# Design review: a nanobody against a bacterial guanosine-3',5'-bis(diphosphate) 3'-pyrophosphohydrolase

## The starting interface

The starting design was a 114-residue nanobody set against helices and loops of a bacterial guanosine-3',5'-bis(diphosphate) 3'-pyrophosphohydrolase. Every structure and binding outcome here came from computation, and none was measured.

Target sequence: MSTLERAIVVAARAHEGQYDKGGSAYILHPLRVMMRVCTPEQRIVAVLHDVLEDTPLTVADLAREGFPLKILAALLSLSRRDGESYEAFVVRLGDDPLAREVKLADLADNSDLTRIPSPGPADLARLSRYQQASAYLQALA

Starting nanobody: QVQLVETGGGLVQPGGSLRLSCTASGFNSSITYATWYRQAPGKQRELVAVISLKDDVTNYTDSVRGRFTISRDNTKNMVYLQMNSLKPEDTAVYYCNVGKSSSWGQGTQVTVSS

Modelled complex:
């Protein structure tokens, strides 16, 4: 029932008015992640992957939009739980093959140094954490 | 901190029914949905059903659609899973959760065998 086009509309509306650190519209990040993955299900999850984290929408709202539970389960896996460490989060999402593929694409976009002018120590620490997460998730595939 | 207690599991023959209950305490007003997960031996925990606490919209994994029904009771902070037409493949420990809580109960064992 749900389509990629519907997922893009939902994501764009939900992220409207949000910006990244560089001042660009936040929706560009989910769109770039969507373009890094191949299957329709992966693309739907990719474009929606920050909706539960960064917008007021809930998994119930996405269920109302008609997305099947397979998509919703991947999105819940990609959403950090209250009090969950980053390591526990990555281990948990790695158990969902759809979430794992999308997270690898997400990490690749977040690690793109061409969009980080003059990276400081905090940026480098974040990149190291992302590299460790990517290595873990790649070993599961 | 949310505390969750699952009850209602047991041993049942194929084709039978069970009703699971979930009591949630430490609940806050920002929690707008509840979920049931299950974990079979040697498998990952999987999402089975979700319900909106705002308007009772539900969704189910394909393997249980038409057989399982998630529901809730606002006045008792209870969430339920009615499981009908049970199959051996439904054998698992069942867990409820609410919102993004990282707190889990001990779960309730459901065993479907002849």
């Amino acid at each position: 029932m749900s389509t990629l086009e519907r997922a893009i509309v939902v994501a764009a509306r939900a992220h409207e008015g949000q910006y990244d650190k560089g001042g660009s519209a936040y929706i560009l990040h989910p769109l770039r992640v969507m373009m890094r993955v191949c299957t329709p299900e992966q693309r739907i999850v990719a474009v929606l992957h920050d909706v539960l984290e960064d917008t007021p929408l809930t998994v119930a709202d996405l269920a109302r939009e008609g997305f099947p539970l397979k998509i919703l389960a991947a999105l819940l896996s990609l959403s950090r739980r209250d009090g969950e460490s980053y390591e526990a989060f990555v281990v948990r999402l790695g158990d969902d093959p759809l979430a794992r593929e999308v997270k690898l694409a997400d990490l690749a976009d977040n690690s793109d140094l061409t969009r980080i002018p003059s990276p400081g120590p905090a940026d480098l620490a974040r990149l190291s954490r992302y590299q460790q997460a990517s290595a873990y998730l790649q070993a599961l595939a | 901190q949310v505390q969750l207690v699952e009850t209602g599991g047991g041993l049942v023959q194929p084709g039978g029914s069970l009703r699971l209950s979930c009591t949630a305490s430490g609940f806050n007003s920002s929690i707008t949905y509840a979920t049931w997960y299950r974990q079979a031996p040697g498998k990952q925990r999987e999402l089975v059903a979700v319900i909106s606490l705002k308007d009772d919209v539900t969704n189910y994994t394909d393997s249980v659609r038409g057989r399982f029904t998630i529901s809730r009771d606002n006045t008792k902070n209870m969430v339920y899973l009615q499981m009908n037409s049970l199959k051996p493949e439904d054998t698992a420990v069942y867990y409820c959760n609410v919102g993004k809580s990282s707190s889990w109960g001990q779960g309730t064992q459901v065993t479907v065998s002849s």

Numbering is sequential along each chain and follows no antibody scheme.

Binder Tyr33, in CDR1, rested on target Thr58, Val59 and Leu76. In CDR2, binder Asp55 formed a salt bridge with target Arg64, against which binder Val57 also lay. Binder Asn59 hydrogen-bonded to the backbone of target Phe67 and touched target Leu69 and Leu72. In CDR3, binder Lys100, Ser101 and Ser102 ran along the target's Arg81–Asp82 loop, with the lysine also reaching target Leu52 and Glu53. The binder's framework contributed Tyr37 against target Arg81, Gln44 against target Asp95, and Leu47 against target Leu69 and Ala73.

Each mutant was built on, and compared with, the best design so far, called the reference.

## Contacts across the three CDRs

With p.Ser102Asp in the sequence, predicted affinity was essentially unchanged, and the reference stayed. The serine had hydrogen-bonded to the backbone of target Asp82. The aspartate instead lay against target Arg81, near the like charge of target Glu84, so gains and losses may have cancelled.

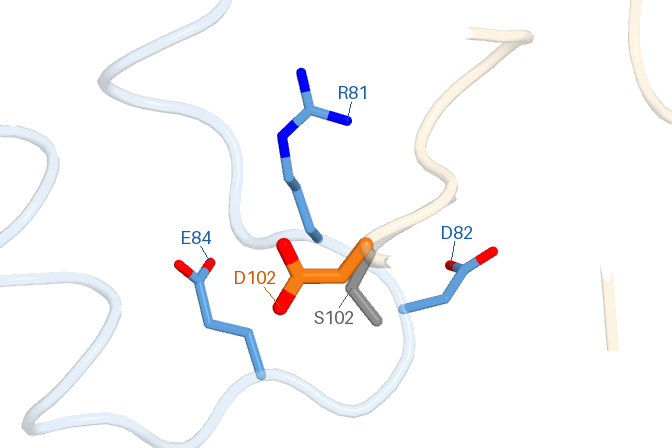
The p.Ser102Asp site, with the old side chain in gray, the new one in orange, and target Arg81, Asp82 and Glu84 in blue. In every panel, a dashed line is a polar contact in that particular model; the text goes by what most predictions agree on, which may be fewer bonds.

The mutation p.Tyr33Asn was predicted to reduce affinity sharply. The ring had covered target Thr58, Val59 and Leu76, whereas the mutant could not be placed reliably. A short polar amide probably could not replace that broad packing surface.

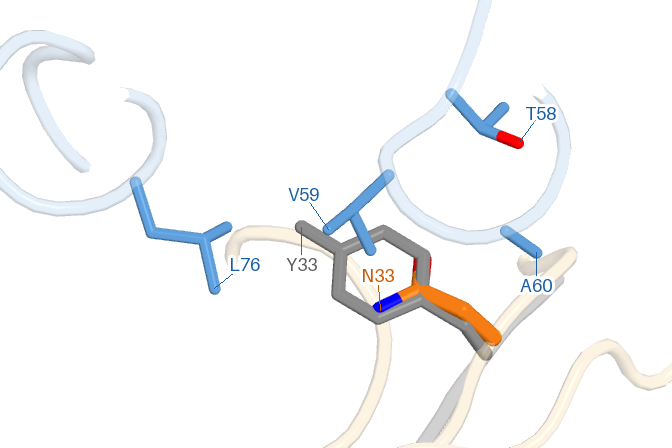
The p.Tyr33Asn site beside target Thr58, Val59, Ala60 and Leu76.

With p.Val50Tyr, the nanobody likely ranked far below the reference as a binder. Valine had only grazed target Val59 and Leu69. Tyrosine pressed against target Val59 and Ala60 and hydrogen-bonded to the latter's backbone, but binder Tyr33 lost its contact with target Thr58. The added bulk may have disturbed more valuable packing next door.

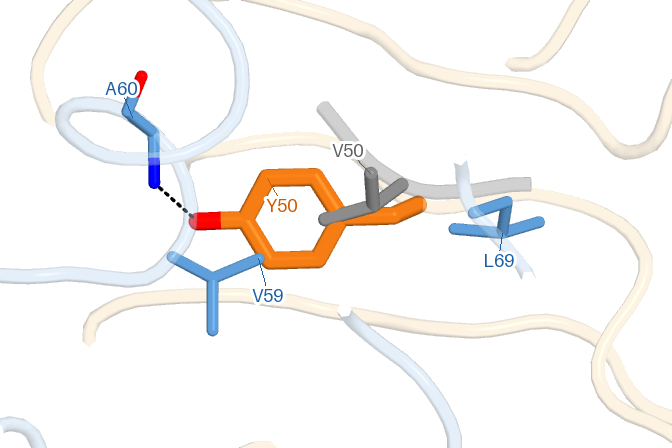
The p.Val50Tyr site with target Val59, Ala60 and Leu69.

Once p.Lys100His was introduced, computed affinity was lower. The backbone-to-backbone hydrogen bond with target Asp82 survived, but the salt bridge to target Glu53 and the hydrogen bond to the backbone of target Leu52 disappeared. Binder Tyr33 also left target Thr58. Histidine, shorter and mostly neutral, presumably lacked lysine's reach and charge.

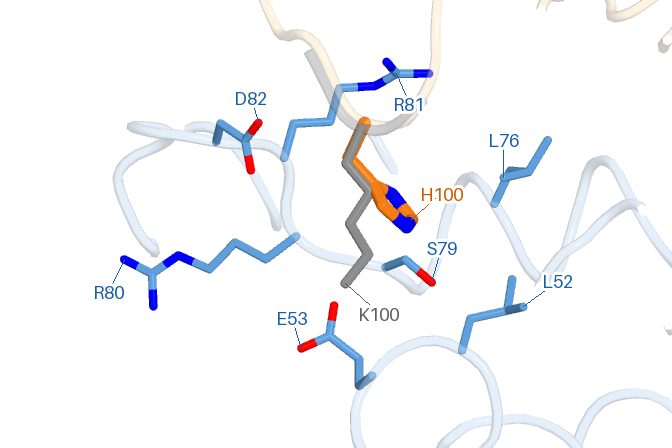
The p.Lys100His site with target Leu52, Glu53, Leu76 and Ser79 through Asp82.

## CDR2 and the helix bearing target Arg64

Compared with the reference, p.Asp55Tyr was predicted to weaken binding greatly. Aspartate had paired with target Arg64, and the mutant had no dependable binding geometry. Loss of the complementary charge was a plausible cause.

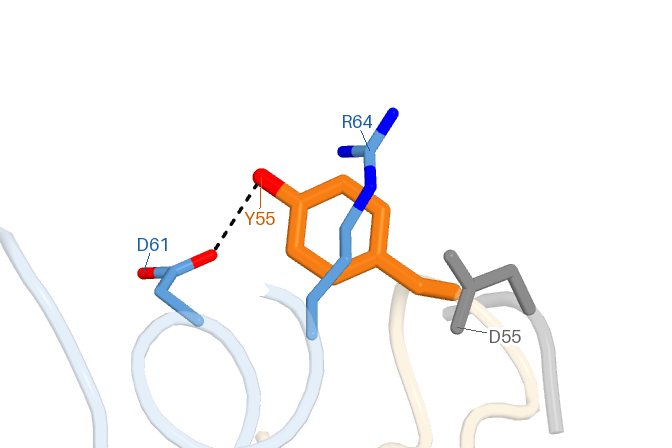
The p.Asp55Tyr site with target Asp61 and Arg64.

With p.Asn59Tyr, the nanobody ranked above the reference in predicted binding and became the new reference. The position exchanged its contacts with target Phe67, Leu69 and Leu72 for packing against target Ala63 and Arg64. Binder Thr61 gained contact with target Leu69, while binder Gln44 stopped packing against target Asp95 and binder Val57 left target Arg64. An aromatic ring can lie well against an alanine methyl and an arginine side chain, which may explain the gain.

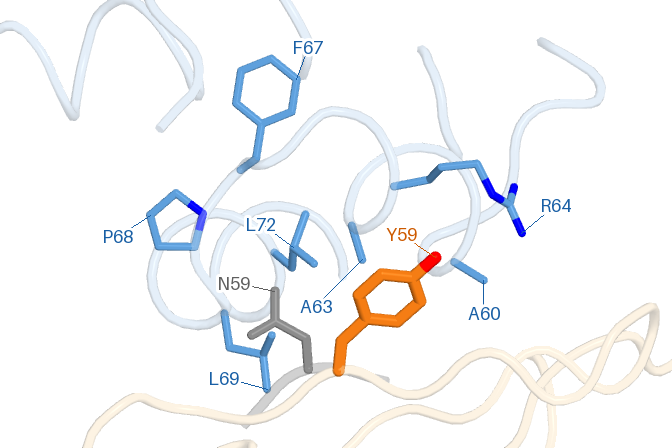
The p.Asn59Tyr site with target Ala63, Arg64, Phe67, Leu69 and Leu72.

Once p.Tyr59Trp was in place, expected affinity was much lower. The tyrosine's fit against target Ala63 and Arg64 gave way to an uncertain placement of the binder. The larger indole may have been too bulky for the site.

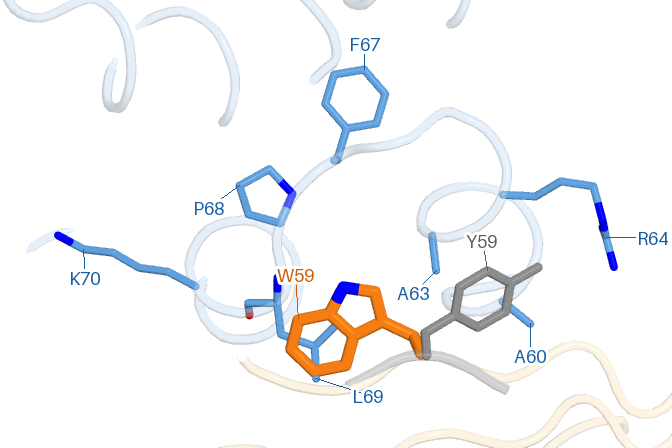
The p.Tyr59Trp mutant laid onto the earlier design's pose, near target Ala63, Arg64 and Phe67 through Lys70.

The mutation p.Val50Asp was predicted to cut affinity severely. In this reference, valine nestled against target Ala60 and Leu69, but no trustworthy arrangement emerged for aspartate. Burying a charge against those nonpolar side chains was probably costly.

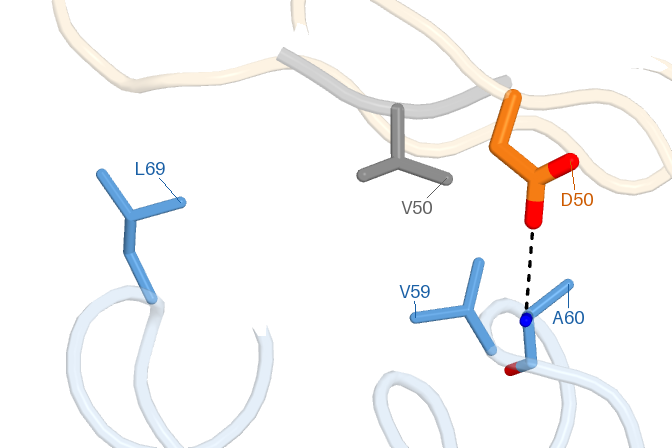
The p.Val50Asp site with target Val59, Ala60 and Leu69.

With p.Asp55Ile, the design likely fell far below the reference as a binder. Isoleucine could not reproduce the salt bridge to target Arg64, and the modelled complex was unreliable. As with tyrosine here, the result suggested a need for a charged or strongly polar partner.

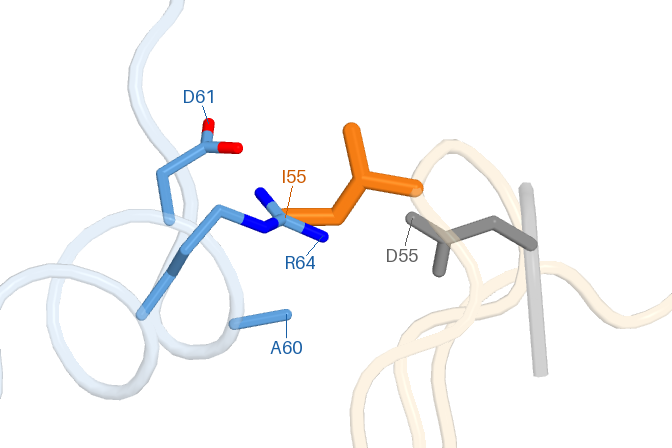
The p.Asp55Ile mutant laid onto the earlier design's pose, with target Ala60, Asp61 and Arg64.

## CDR1 and CDR2 along the helical face

Once p.Tyr33Ile was in the sequence, predicted affinity was far lower. Tyrosine had lain across target Thr58 and Val59, while the mutant's position remained unresolved. Hydrophobicity alone seemed insufficient without the ring's reach and flat face.

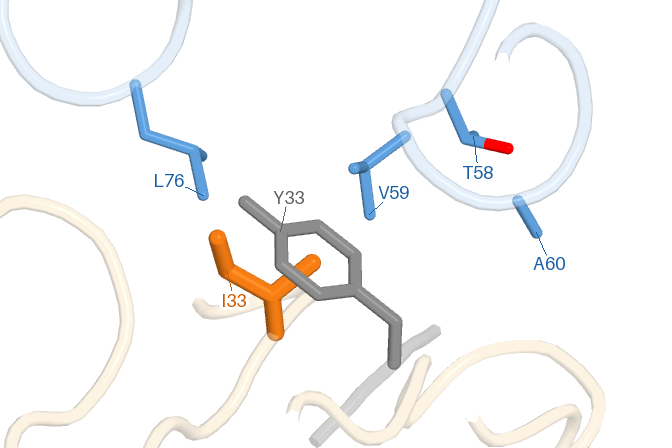
The p.Tyr33Ile site with target Thr58, Val59, Ala60 and Leu76.

Relative to the reference, p.Tyr33Ser was predicted to reduce affinity greatly. Packing against target Thr58 and Val59 dwindled to a glancing touch on the valine. Binder Ser101 lost its backbone hydrogen bond to target Arg81, although binder Ser102 gained contact with that arginine. Serine was probably too small to fill the ring's place.

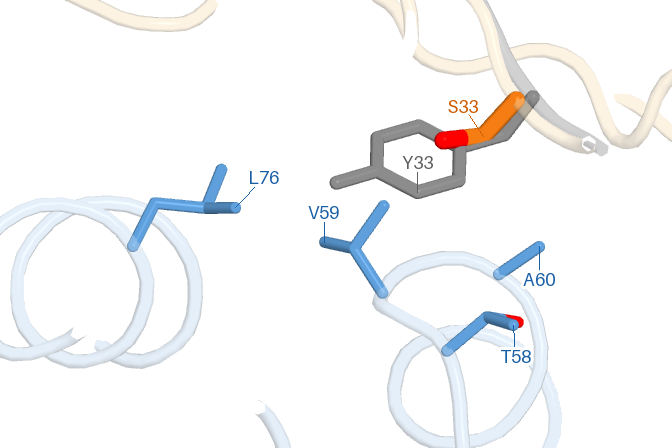
The p.Tyr33Ser site with target Thr58, Val59, Ala60 and Leu76.

With p.Tyr59Ile, the nanobody likely ranked below the reference as a binder. Isoleucine kept target Ala63 and reached target Leu69 and Leu72, but gave up target Arg64. Binder Gln44 regained its packing against target Asp95, while binder Tyr33 and Thr61 lost target Thr58 and Leu69, respectively. The new contacts apparently did not repay these losses.

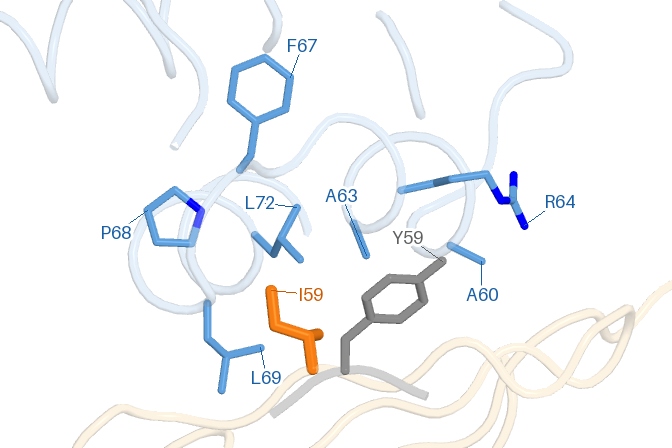
The p.Tyr59Ile site with target Ala63, Arg64, Leu69 and Leu72.

Once p.Thr32Asp was introduced, computed affinity was much lower. Both side chains merely brushed target Thr58, and binder Ser102 gained contact with target Arg81. The contacts did not explain the drop.

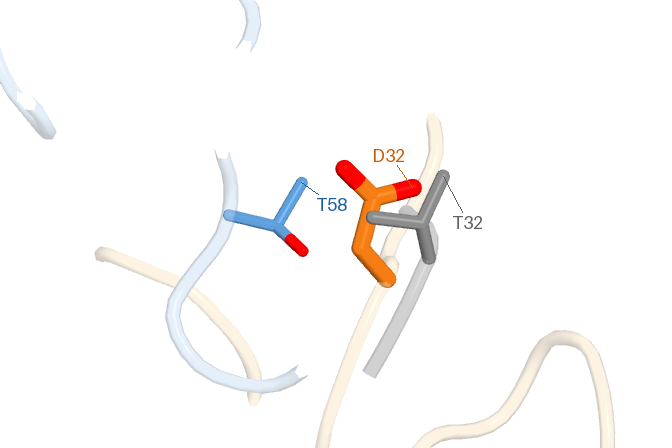
The p.Thr32Asp site beside target Thr58.

## CDR3 and the loop bearing target Arg81

The mutation p.Gly99Ile was predicted to lower affinity steeply. Glycine had scarcely met target Arg81, and the mutant could not be positioned with confidence. A branched side chain may have prevented a CDR3 shape that glycine allowed.

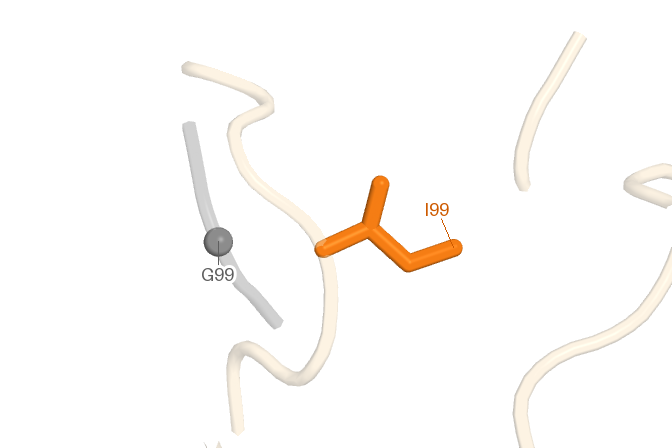
The p.Gly99Ile mutant laid onto the earlier design's pose, with no target residue close enough to draw.

With p.Ser102Glu, the design likely ranked far beneath the reference as a binder. Serine had bonded to the backbone of target Asp82, whereas glutamate yielded no reliable complex. Since aspartate had been tolerated in the starting design, charge alone seemed an incomplete explanation, and the extra length may have mattered.

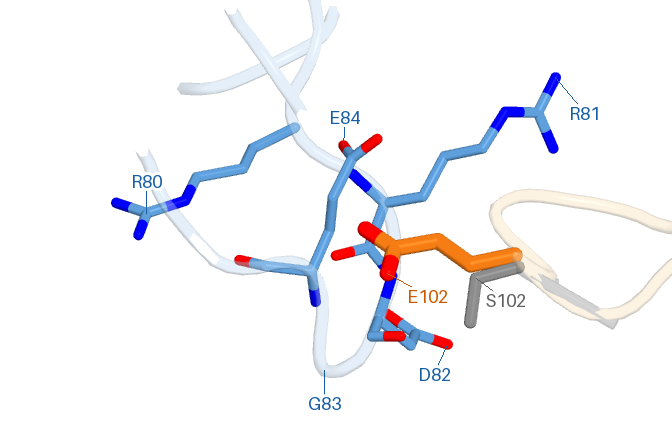
The p.Ser102Glu mutant laid onto the earlier design's pose, with target Arg80 through Glu84.

## The CDR2 turn

Once p.Val57Gly was in the sequence, predicted affinity was higher, and this mutant became the reference. Neither residue held a persistent target contact in this background, so contacts did not account for the gain. Glycine might have eased the turn between binder Asp55 and Tyr59.

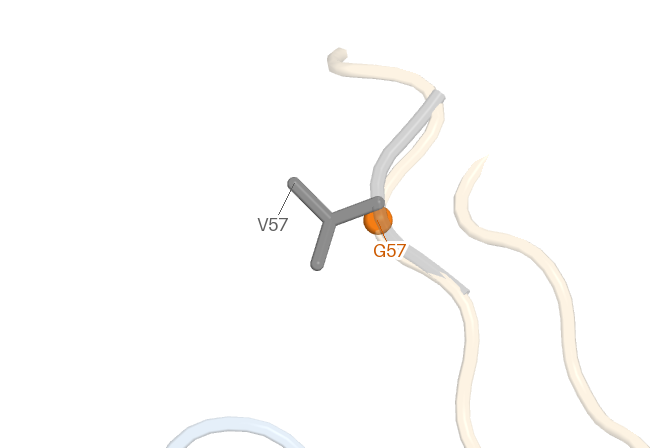
The p.Val57Gly site, with no target residue close enough to draw.

Compared with that reference, p.Asp55Gln was predicted to reduce affinity. The salt bridge with target Arg64 became a hydrogen bond. Retaining a polar link may explain why the penalty was milder than with tyrosine or isoleucine.

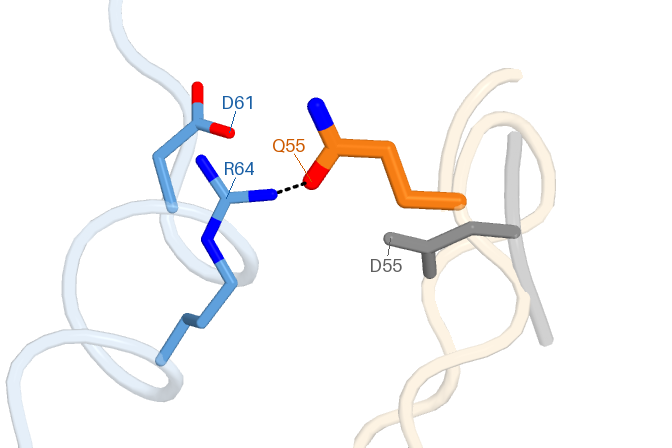
The p.Asp55Gln site with target Asp61 and Arg64.

## The interface as a whole

The best design was p.Val57Gly/p.Asn59Tyr. It ranked far above the start in predicted binding, with a confidently modelled interface.

Final nanobody: QVQLVETGGGLVQPGGSLRLSCTASGFNSSITYATWYRQAPGKQRELVAVISLKDDGTYYTDSVRGRFTISRDNTKNMVYLQMNSLKPEDTAVYYCNVGKSSSWGQGTQVTVSS

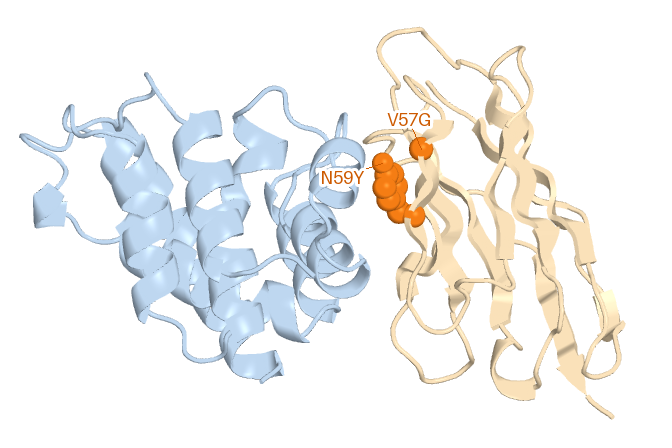
The whole final complex, with the target in pale blue, the binder in pale orange, and side chains that differ from the start as orange spheres.

Along the target's helical face, the predictions favored two binder tyrosines: Tyr33 over target Thr58, Val59 and Leu76, and Tyr59 against target Ala63 and Arg64. They also favored a compact nonpolar side chain at binder position 50, a negative charge at 55 facing target Arg64, and glycine at 57. Binder Tyr37, Leu47 and Thr61 added contacts, and binder Lys54 paired with target Asp61, but none of these was varied.

In the binder's CDR3, the predictions favored Gly99, Lys100 and a short polar residue at 102. The final model held the target's Arg81–Asp82 loop through hydrogen bonds involving backbone atoms. The side-chain contacts of binder Lys100 were no longer evident, so their importance remained uncertain.

The changes to avoid in the binder, according to these predictions, were removing the ring at 33, replacing Tyr59 with tryptophan or isoleucine, neutralizing 55, adding bulk at 50 or 99, and placing aspartate at 32 or 50 or glutamate at 102.